Student: The target is a barstar (barnase inhibitor) domain-containing protein from Burkholderiaceae: MDTSRAFTFVPDVGEFSADDALVARVGGEIQTPRQLFELLYQLLTLPGYFGFNWDALFDCLRDFHWVSQRKVVIVHEDFPALPPPEMKIYLEMLGDAVMDWKGEEPHCLEAVFDEDDRARVEALMTGG

The starting nanobody, numbered sequentially along its chain, is: QVQLQESGGGLVQPGGSLRLSCAASGFTSRVLLMGWVRQAPGEGREWVSAITKYDGDTYYADSVKGRFTIARDNVKNTLYLLMDSLKSDDTAVYYCARGVGLRPSISGDYDYWGQGTQVTVSS

This is the structural model for those sequences.
Amino acid sequence: MDTSRAFTFVPDVGEFSADDALVARVGGEIQTPRQLFELLYQLLTLPGYFGFNWDALFDCLRDFHWVSQRKVVIVHEDFPALPPPEMKIYLEMLGDAVMDWKGEEPHCLEAVFDEDDRARVEALMTGG
Amino acid sequence: QVQLQESGGGLVQPGGSLRLSCAASGFTSRVLLMGWVRQAPGEGREWVSAITKYDGDTYYADSVKGRFTIARDNVKNTLYLLMDSLKSDDTAVYYCARGVGLRPSISGDYDYWGQGTQVTVSS
């Protein structure tokens, strides 16, 4: 996966903003996939049928039928402290979801990281 | 256009092993469930195994549990079925299949099938 196409790296995630978007700011003490699922469930107002697993999250990130905004942005104010195998799954799933949206579809997804996290993202995506 | 192409079938003695492969192309990232089904002569299709895309959860029919292993290769976009301890009852055409919708079923809910590959277990 080309991380430069899937992810947006910015100099200062704390200053990142987007107009007319649903913005989910992921930060704080994420150490397990369940914590991440619960946080995104709240931040993105995921449907009640959300299954709290990676495949269910992907399905929601490619759907957004409950979201009124066209643009959805997940901003990683802190890099999640997931175990490396799970962080790799998250990045792969997230990148796939970002790249799967086409211009004619009702929504689009952007995944934002701090530029300081680029090397860590790239290392996880190429080797683990 | 979605394409599923199975290979690896053949004639094998009881107790033998085979590895089936399924090359998938034309799939979007939206296909979350892949599986194997089989059809013996004169019978309906029987679900064999399934695997989820990101969680990697594996599921097996009771008749094959402990003998068969499903796996996928994300780089090659290829699904595998490793079959050990084969029995005559395993003789069938094996199909690679894609799961349906947002709620993948372990059995019964597959909407695309490959051409199939013949597995024959006989002495």
């Amino acid at each position: 996966m080309d991380t430069s196409r899937a992810f947006t790296f910015v100099p200062d995630v704390g200053e990142f903003s987007a107009d007319d978007a649903l913005v989910a700011r992921v930060g704080g003490e994420i150490q397990t996939p369940r914590q991440l699922f619960e946080l995104l469930y709240q931040l993105l107002t995921l449907p009640g049928y959300f299954g709290f697993n990676w495949d269910a999250l992907f399905d929601c990130l490619r759907d957004f039928h409950w979201v009124s905004q066209r643009k959805v942005v997940i901003v990683h104010e802190d890099f999640p402290a997931l175990p490396p195998p799970e962080m790799k799954i998250y990045l792969e799933m997230l990148g796939d979801a970002v790249m799967d949206w086409k211009g004619e579809e009702p929504h689009c997804l952007e995944a934002v990281f701090d530029e300081d996290d680029r090397a860590r993202v790239e290392a996880l995506m190429t080797g683990g | 256009q979605v394409q599923l192409q199975e290979s690896g079938g053949g004639l094998v003695q009881p107790g033998g092993s085979l590895r089936l492969s399924c090359a998938a192309s034309g799939f979007t990232s939206r296909v979350l469930l892949m599986g194997w089904v089989r059809q013996a002569p004169g019978e309906g299709r029987e679900w064999v195994s399934a695997i989820t895309k990101y969680d990697g959860d594996t599921y097996y029919a009771d008749s094959v549990k402990g003998r068969f292993t499903i796996a996928r290769d994300n780089v090659k976009n290829t699904l595998y079925l490793l079959m050990d301890s084969l029995k005559s009852d395993d003789t069938a055409v094996y199909y690679c299949a894609r799961g349906v919708g947002l709620r993948p079923s372990i059995s019964g809910d597959y909407d695309y099938w490959g051409q199939g590959t013949q597995v024959t277990v006989s002495s």

Tutor: All structures and outcomes here are computed predictions, untested by experiment.

Student: What happens with phenylalanine in place of the nanobody's Tyr54 and glutamate in place of its Gly108?

Tutor: Tyr54 rests against the target's Trp54, Asp55, Phe58 and Met93 and hydrogen-bonds to its Asp96; Gly108 makes no lasting contact. The design ranks about level, so the start remains the template, the design we build on. Phe54 keeps the packing, and binder Lys53 gains a salt bridge to target Asp96, suggesting the hydroxyl is dispensable.

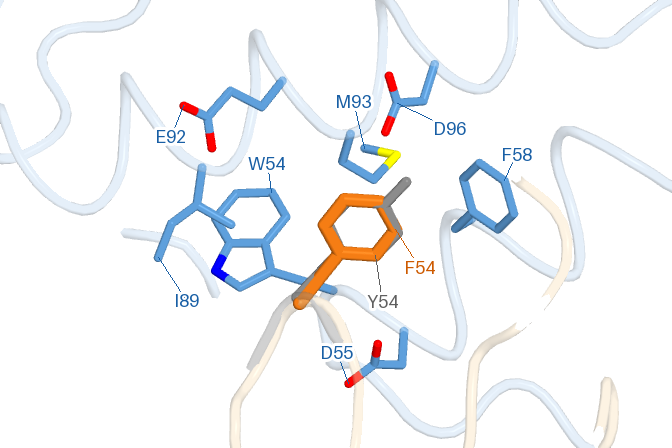
Phenylalanine (orange) in place of Tyr54 (gray), with target Trp54, Phe58, Met93 and Asp96 (blue). Only one of the repeated predictions is pictured each time, with dashes for its possible hydrogen bonds; a bond that most other predictions lack is treated as absent in the text.

Student: And tryptophan in place of Leu32, with aspartate in place of Tyr54?

Tutor: Leu32 touches target Phe58 and Asp59, beside the patch Tyr54 covers. This ranks far lower, with no reliable binding arrangement. Burying an acid near target acids is probably costly, though tryptophan may also crowd the interface.

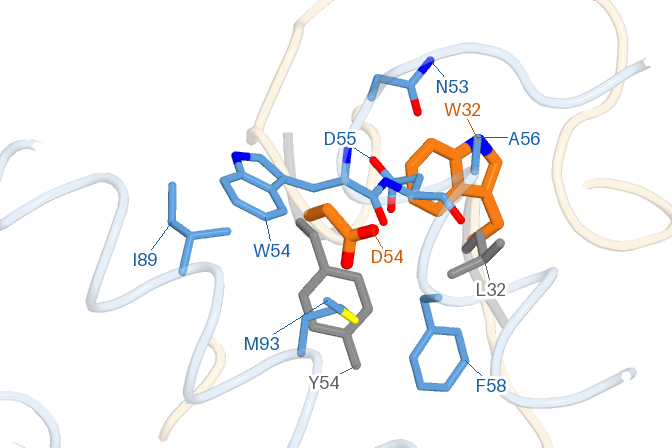
Aspartate in place of Tyr54 and tryptophan in place of Leu32, overlaid on the template's pose near target Trp54 and Phe58.

Student: What about arginine in place of Lys53, phenylalanine in place of Tyr54 and asparagine in place of Asp55?

Tutor: Lys53 and Tyr54 make backbone hydrogen bonds with target Asp55, while the binder's own Asp55 bonds to the backbone of target Trp54 and Asp55. The result ranks much lower. Arg53 gains a salt bridge to target Asp96, but Asn55 loses a bond to the target's backbone, a plausible cause.

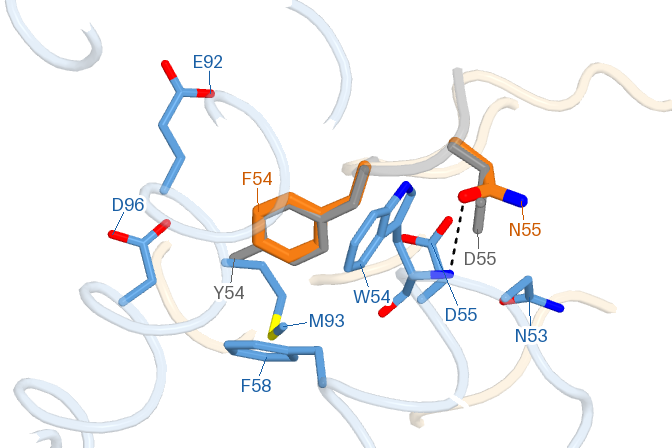
Phenylalanine in place of Tyr54 and asparagine in place of Asp55, with target Asn53, Trp54 and Asp55.

Student: Suppose it is arginine in place of both Ser29 and Lys53, with phenylalanine in place of Tyr54?

Tutor: Ser29 touches target Phe58 and hydrogen-bonds to target Asp100; the other two sit as before. This ranks higher, and all three swaps enter the template. Arg29 lies against target Asp100, Phe54 covers the hydrophobic patch, and Arg53 pairs with target Asp96. Binder Arg30 shifts its salt bridging there too. Arginine may suit this acidic surface, but no swap can be credited alone.

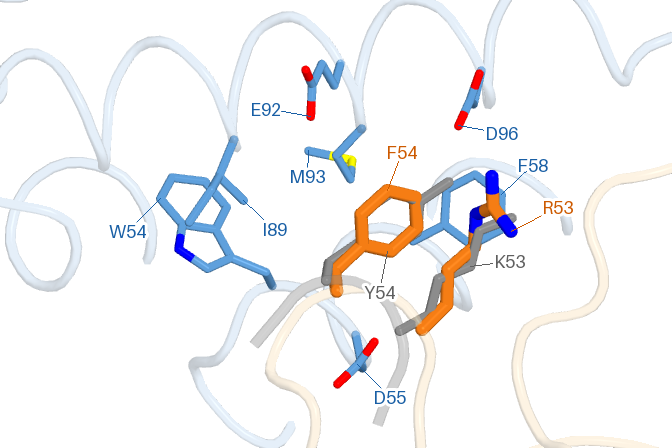
Phenylalanine in place of Tyr54 and arginine in place of Lys53, with target Trp54, Phe58 and Asp96.

Student: How about tyrosine in place of Arg30, tryptophan in place of Phe54 and glutamine in place of Asp55?

Tutor: Those residues hold the target's Asp96, hydrophobic patch and backbone, respectively. The step ranks lower. The new tryptophan reaches target Ile89 and Glu92, but Tyr30 forms no salt bridge and Gln55 drops a backbone bond. Wider packing apparently cannot repay those losses.

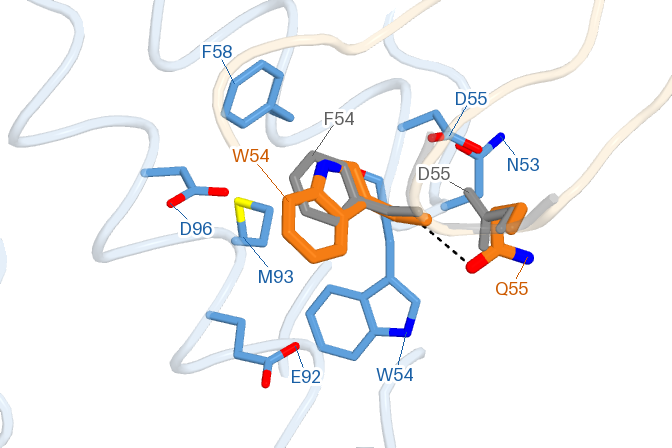
Tryptophan in place of Phe54 and glutamine in place of Asp55, with target Trp54, Glu92 and Met93.

Student: What comes of asparagine in place of Asp55 and valine in place of Ser107?

Tutor: Asp55 grips the backbone of target Trp54 and Asp55, whereas Ser107 has no stable contact. The pair ranks lower. Asn55 loses the bond to target Asp55's backbone, binder Arg103 leaves target Tyr49, and Val107 stays unengaged. Losing the aspartate is the likelier cause.

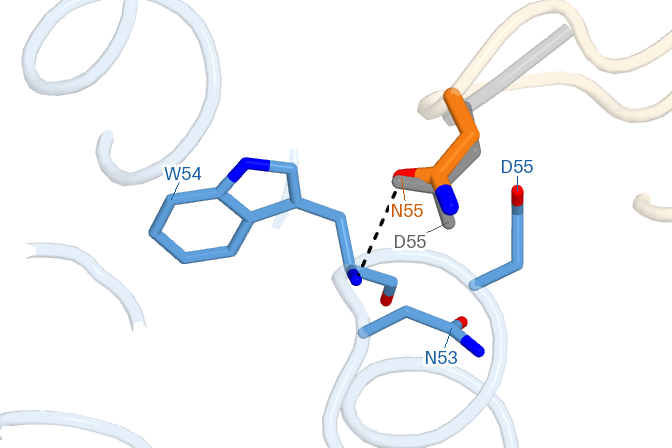
Asparagine in place of Asp55, with target Asn53, Trp54 and Asp55.

Student: And serine in place of Asp55, arginine in place of Pro104 and valine in place of Ser107?

Tutor: Only Asp55 steadily touches the target, at Asn53 through Asp55. Again the design ranks lower. Ser55 hydrogen-bonds to target Asp55 but gives up the aspartate's hold on the backbone, perhaps because it is short and neutral. Binder Arg29 also takes over Arg30's salt bridge.

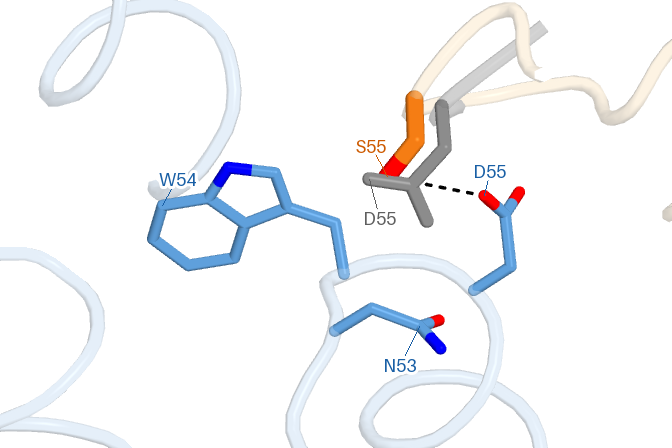
Serine in place of Asp55, beside target Asn53, Trp54 and Asp55.

Student: What about aspartate in place of Arg29, valine in place of Phe54 and histidine in place of Asp55?

Tutor: Arg29 meets target Asp100, and the other two lie against target Trp54. This ranks far lower, and no dependable pose emerges. Removing the ring and backbone grip while adding an acid near target Asp100 could all contribute.

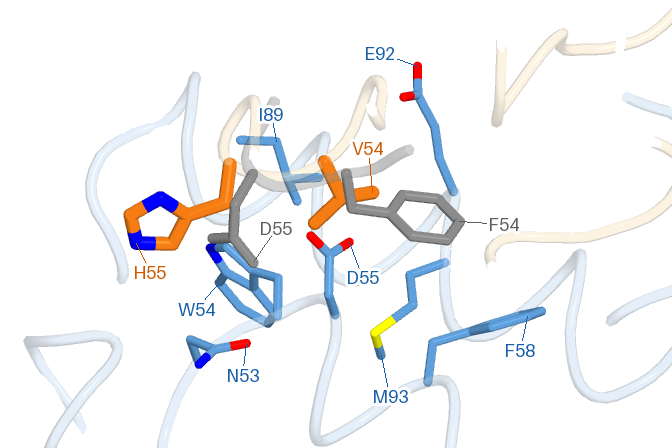
Histidine in place of Asp55 and valine in place of Phe54, with target Trp54, Phe58 and Met93.

Student: Then serine in place of Arg29, arginine in place of Leu32 and asparagine in place of Leu102?

Tutor: Arg29 touches target Asp100, both leucines touch target Asp55, and Leu32 also reaches target Phe58 and Asp59. The ranking is much lower. Arg32 forms a salt bridge with target Asp59 but leaves target Phe58, Ser29 only grazes the surface, and Asn102 disengages. A new charge pair seems a poor substitute for leucine packing.

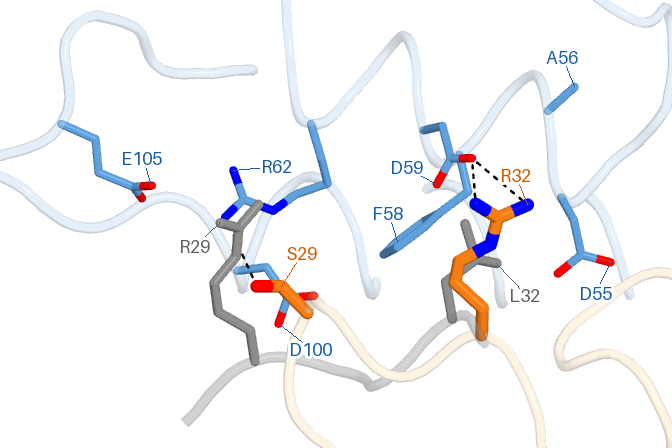
Arginine in place of Leu32 and serine in place of Arg29, with target Phe58, Asp59 and Asp100.

Student: What follows from serine in place of Met34, phenylalanine in place of Asp57 and glutamate in place of Gly108?

Tutor: Asp57 sits near the like-charged target Asp55; the others make no lasting contact. This ranks higher and becomes the template. Phe57 leans on target Asn53, while binder Arg29 reaches target Asp96 and Met99 and Arg30 loses its salt bridge. Relieved repulsion is a reasonable explanation, though the other swaps may matter.

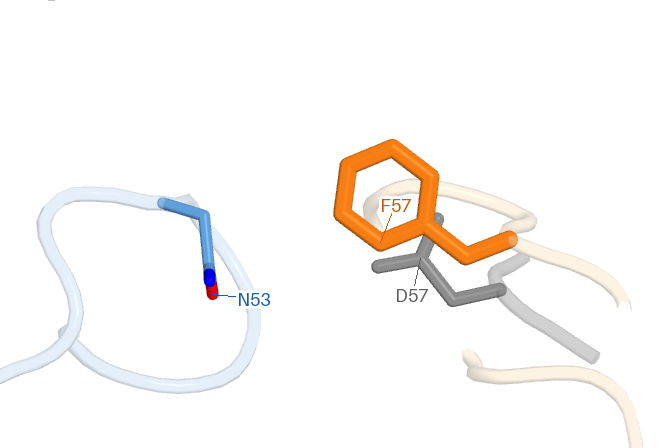
Phenylalanine in place of Asp57, with target Asn53.

Student: And glutamine in place of Arg30, with phenylalanine in place of Val100?

Tutor: Arg30 touches target Asp100 and the similarly positive target Arg62; Val100 just brushes target Asp59. The design ranks higher, so both swaps are kept. Gln30 fits against the target's Phe58, Asp96 and Asp100, with backbone bonds to its Arg62 and Asp100, and binder Thr28 gains a backbone bond to target Lys102. Phe100 makes only glancing contact, so the neutral glutamine may be the larger contributor.

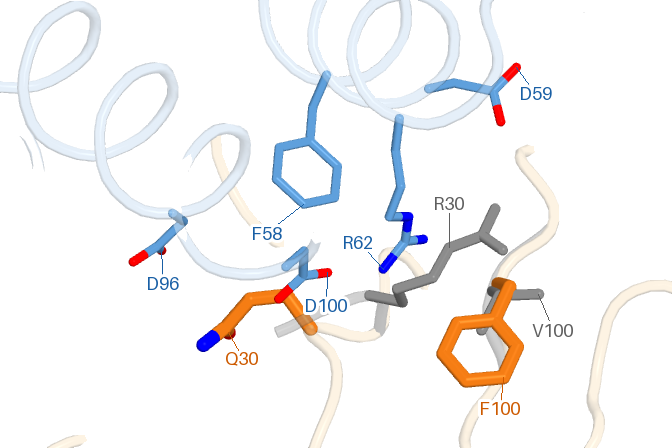
Glutamine in place of Arg30 and phenylalanine in place of Val100, with target Phe58, Asp59, Arg62 and Asp100.

Student: How about tyrosine in place of Phe54, glutamine in place of Asp55 and phenylalanine in place of Leu102?

Tutor: Phe54 and Asp55 meet target Trp54, and Leu102 spans target Asp55, Ala56 and Asp59. This step ranks far lower. Tyr54 regains its bond to target Asp96, but Gln55 loses a backbone bond and Phe102 touches only target Asp55. Those two losses probably dominate.

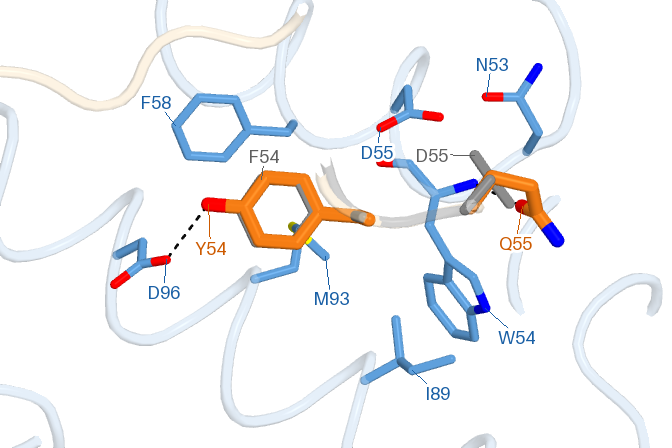
Tyrosine in place of Phe54 and glutamine in place of Asp55, with target Trp54, Asp55 and Asp96.

Student: What about lysine in place of Arg53, proline in place of Phe100 and isoleucine in place of Leu102?

Tutor: Arg53 pairs with target Asp96, Phe100 skims target Asp59 and Arg62, and Leu102 lies across target Ala56. The variant ranks much lower. Lys53 loses the salt bridge, and neither Pro100 nor Ile102 holds a contact. Proline and the differently branched isoleucine may distort the CDR3 loop.

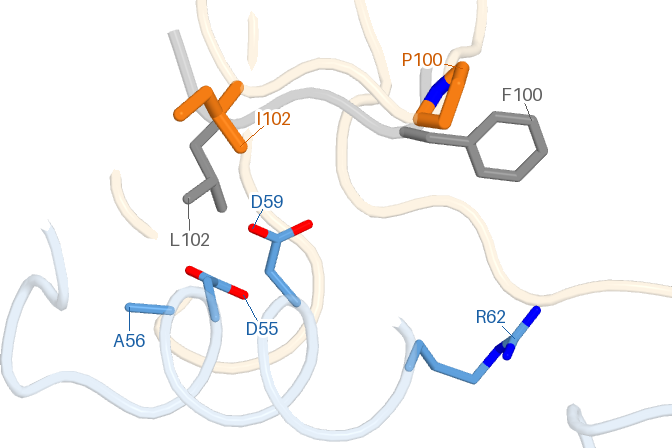
Isoleucine in place of Leu102 and proline in place of Phe100, with target Asp55, Ala56, Asp59 and Arg62.

Student: And arginine in place of Gln30, with lysine in place of Arg53?

Tutor: Both template residues contact target Asp96, Arg53 through a salt bridge. Reverting them ranks lower. Arg30 now supplies that bridge but packs less broadly than glutamine, and Lys53 keeps only its backbone bond. Either change could be responsible.

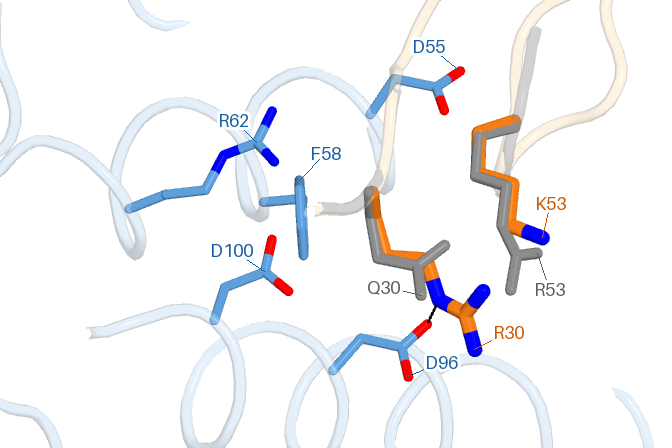
Arginine in place of Gln30 and lysine in place of Arg53, with target Phe58, Arg62 and Asp96.

Student: What happens with valine in place of Phe54 and arginine in place of Leu102?

Tutor: Phe54 covers target Trp54, Phe58 and Met93, and Leu102 covers target Ala56 and nearby acids. This ranks far lower, without a trustworthy pose. Valine is probably too small for the patch, and arginine may fit poorly despite its complementary charge.

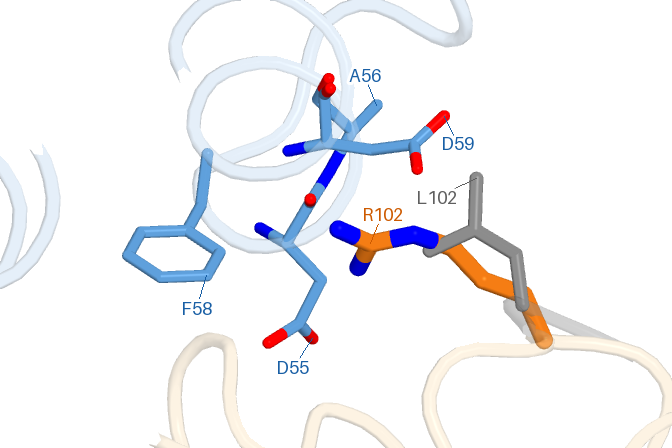
Arginine in place of Leu102, overlaid on the template's pose near target Asp55, Ala56 and Asp59.

Student: Suppose it is asparagine in place of Asp55, tyrosine in place of Pro104 and glutamate in place of Asp109?

Tutor: Only Asp55 engages the target, around its Trp54. The design ranks lower. Asn55 keeps the hydrogen bonds this time and the other two remain unengaged, though binder Thr28 loses its bond to target Lys102. The contacts explain little; aspartate's charge itself may matter.

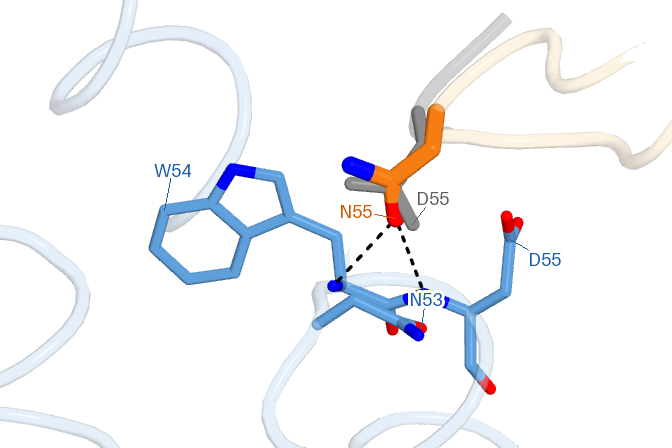
Asparagine in place of Asp55, alongside target Asn53, Trp54 and Asp55.

Student: And leucine in place of Phe54, with isoleucine in place of Asp55?

Tutor: These hold the target's hydrophobic patch and adjacent backbone. The result ranks far lower, with no convincing placement. Isoleucine's side chain cannot hydrogen-bond and leucine lacks a flat ring, so both interactions probably suffer.

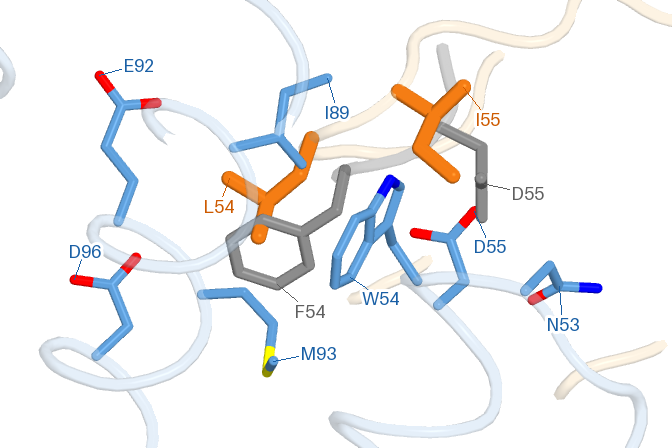
Leucine in place of Phe54 and isoleucine in place of Asp55, overlaid on the template's pose near target Trp54, Asp55 and Met93.

Student: Which design ranks highest overall?

Tutor: The template that gains Gln30 and Phe100, also carrying Arg29, Ser34, Arg53, Phe54, Phe57 and Glu108. It ranks far higher than the start, with a confidently predicted interface: QVQLQESGGGLVQPGGSLRLSCAASGFTRQVLLSGWVRQAPGEGREWVSAITRFDGFTYYADSVKGRFTIARDNVKNTLYLLMDSLKSDDTAVYYCARGFGLRPSISEDYDYWGQGTQVTVSS

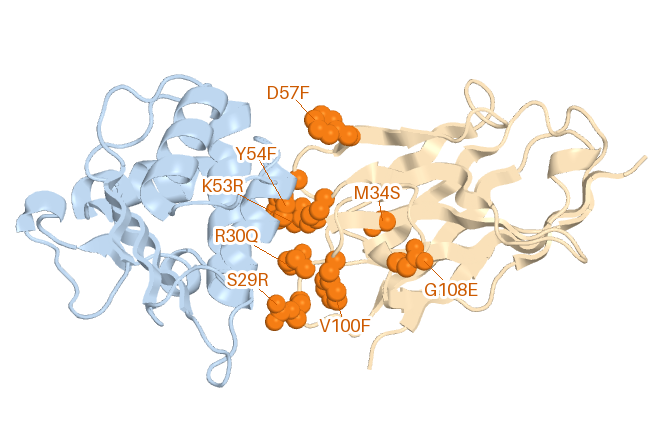
The final complex, with the target pale blue, the binder pale orange and side chains differing from the start as orange spheres.

Student: So what does this target want from a binder?

Tutor: The predictions favor phenylalanine or tyrosine at binder position 54, over target Trp54, Phe58 and Met93, and aspartate at 55. Despite the neighboring target acid, that aspartate's charge may suit backbone amides at the start of a helix. They also favor leucines at 32 and 102, arginine at 53 facing target Asp96, and neutral residues near like charges: glutamine at 30 by target Arg62, and phenylalanine at 57, although its packing does not persist in the final complex.

They argue against replacing binder Asp55, removing the ring at 54, or trading either leucine for a charge simply because the target is acidic. Since every step combines swaps, each single-position preference remains an inference.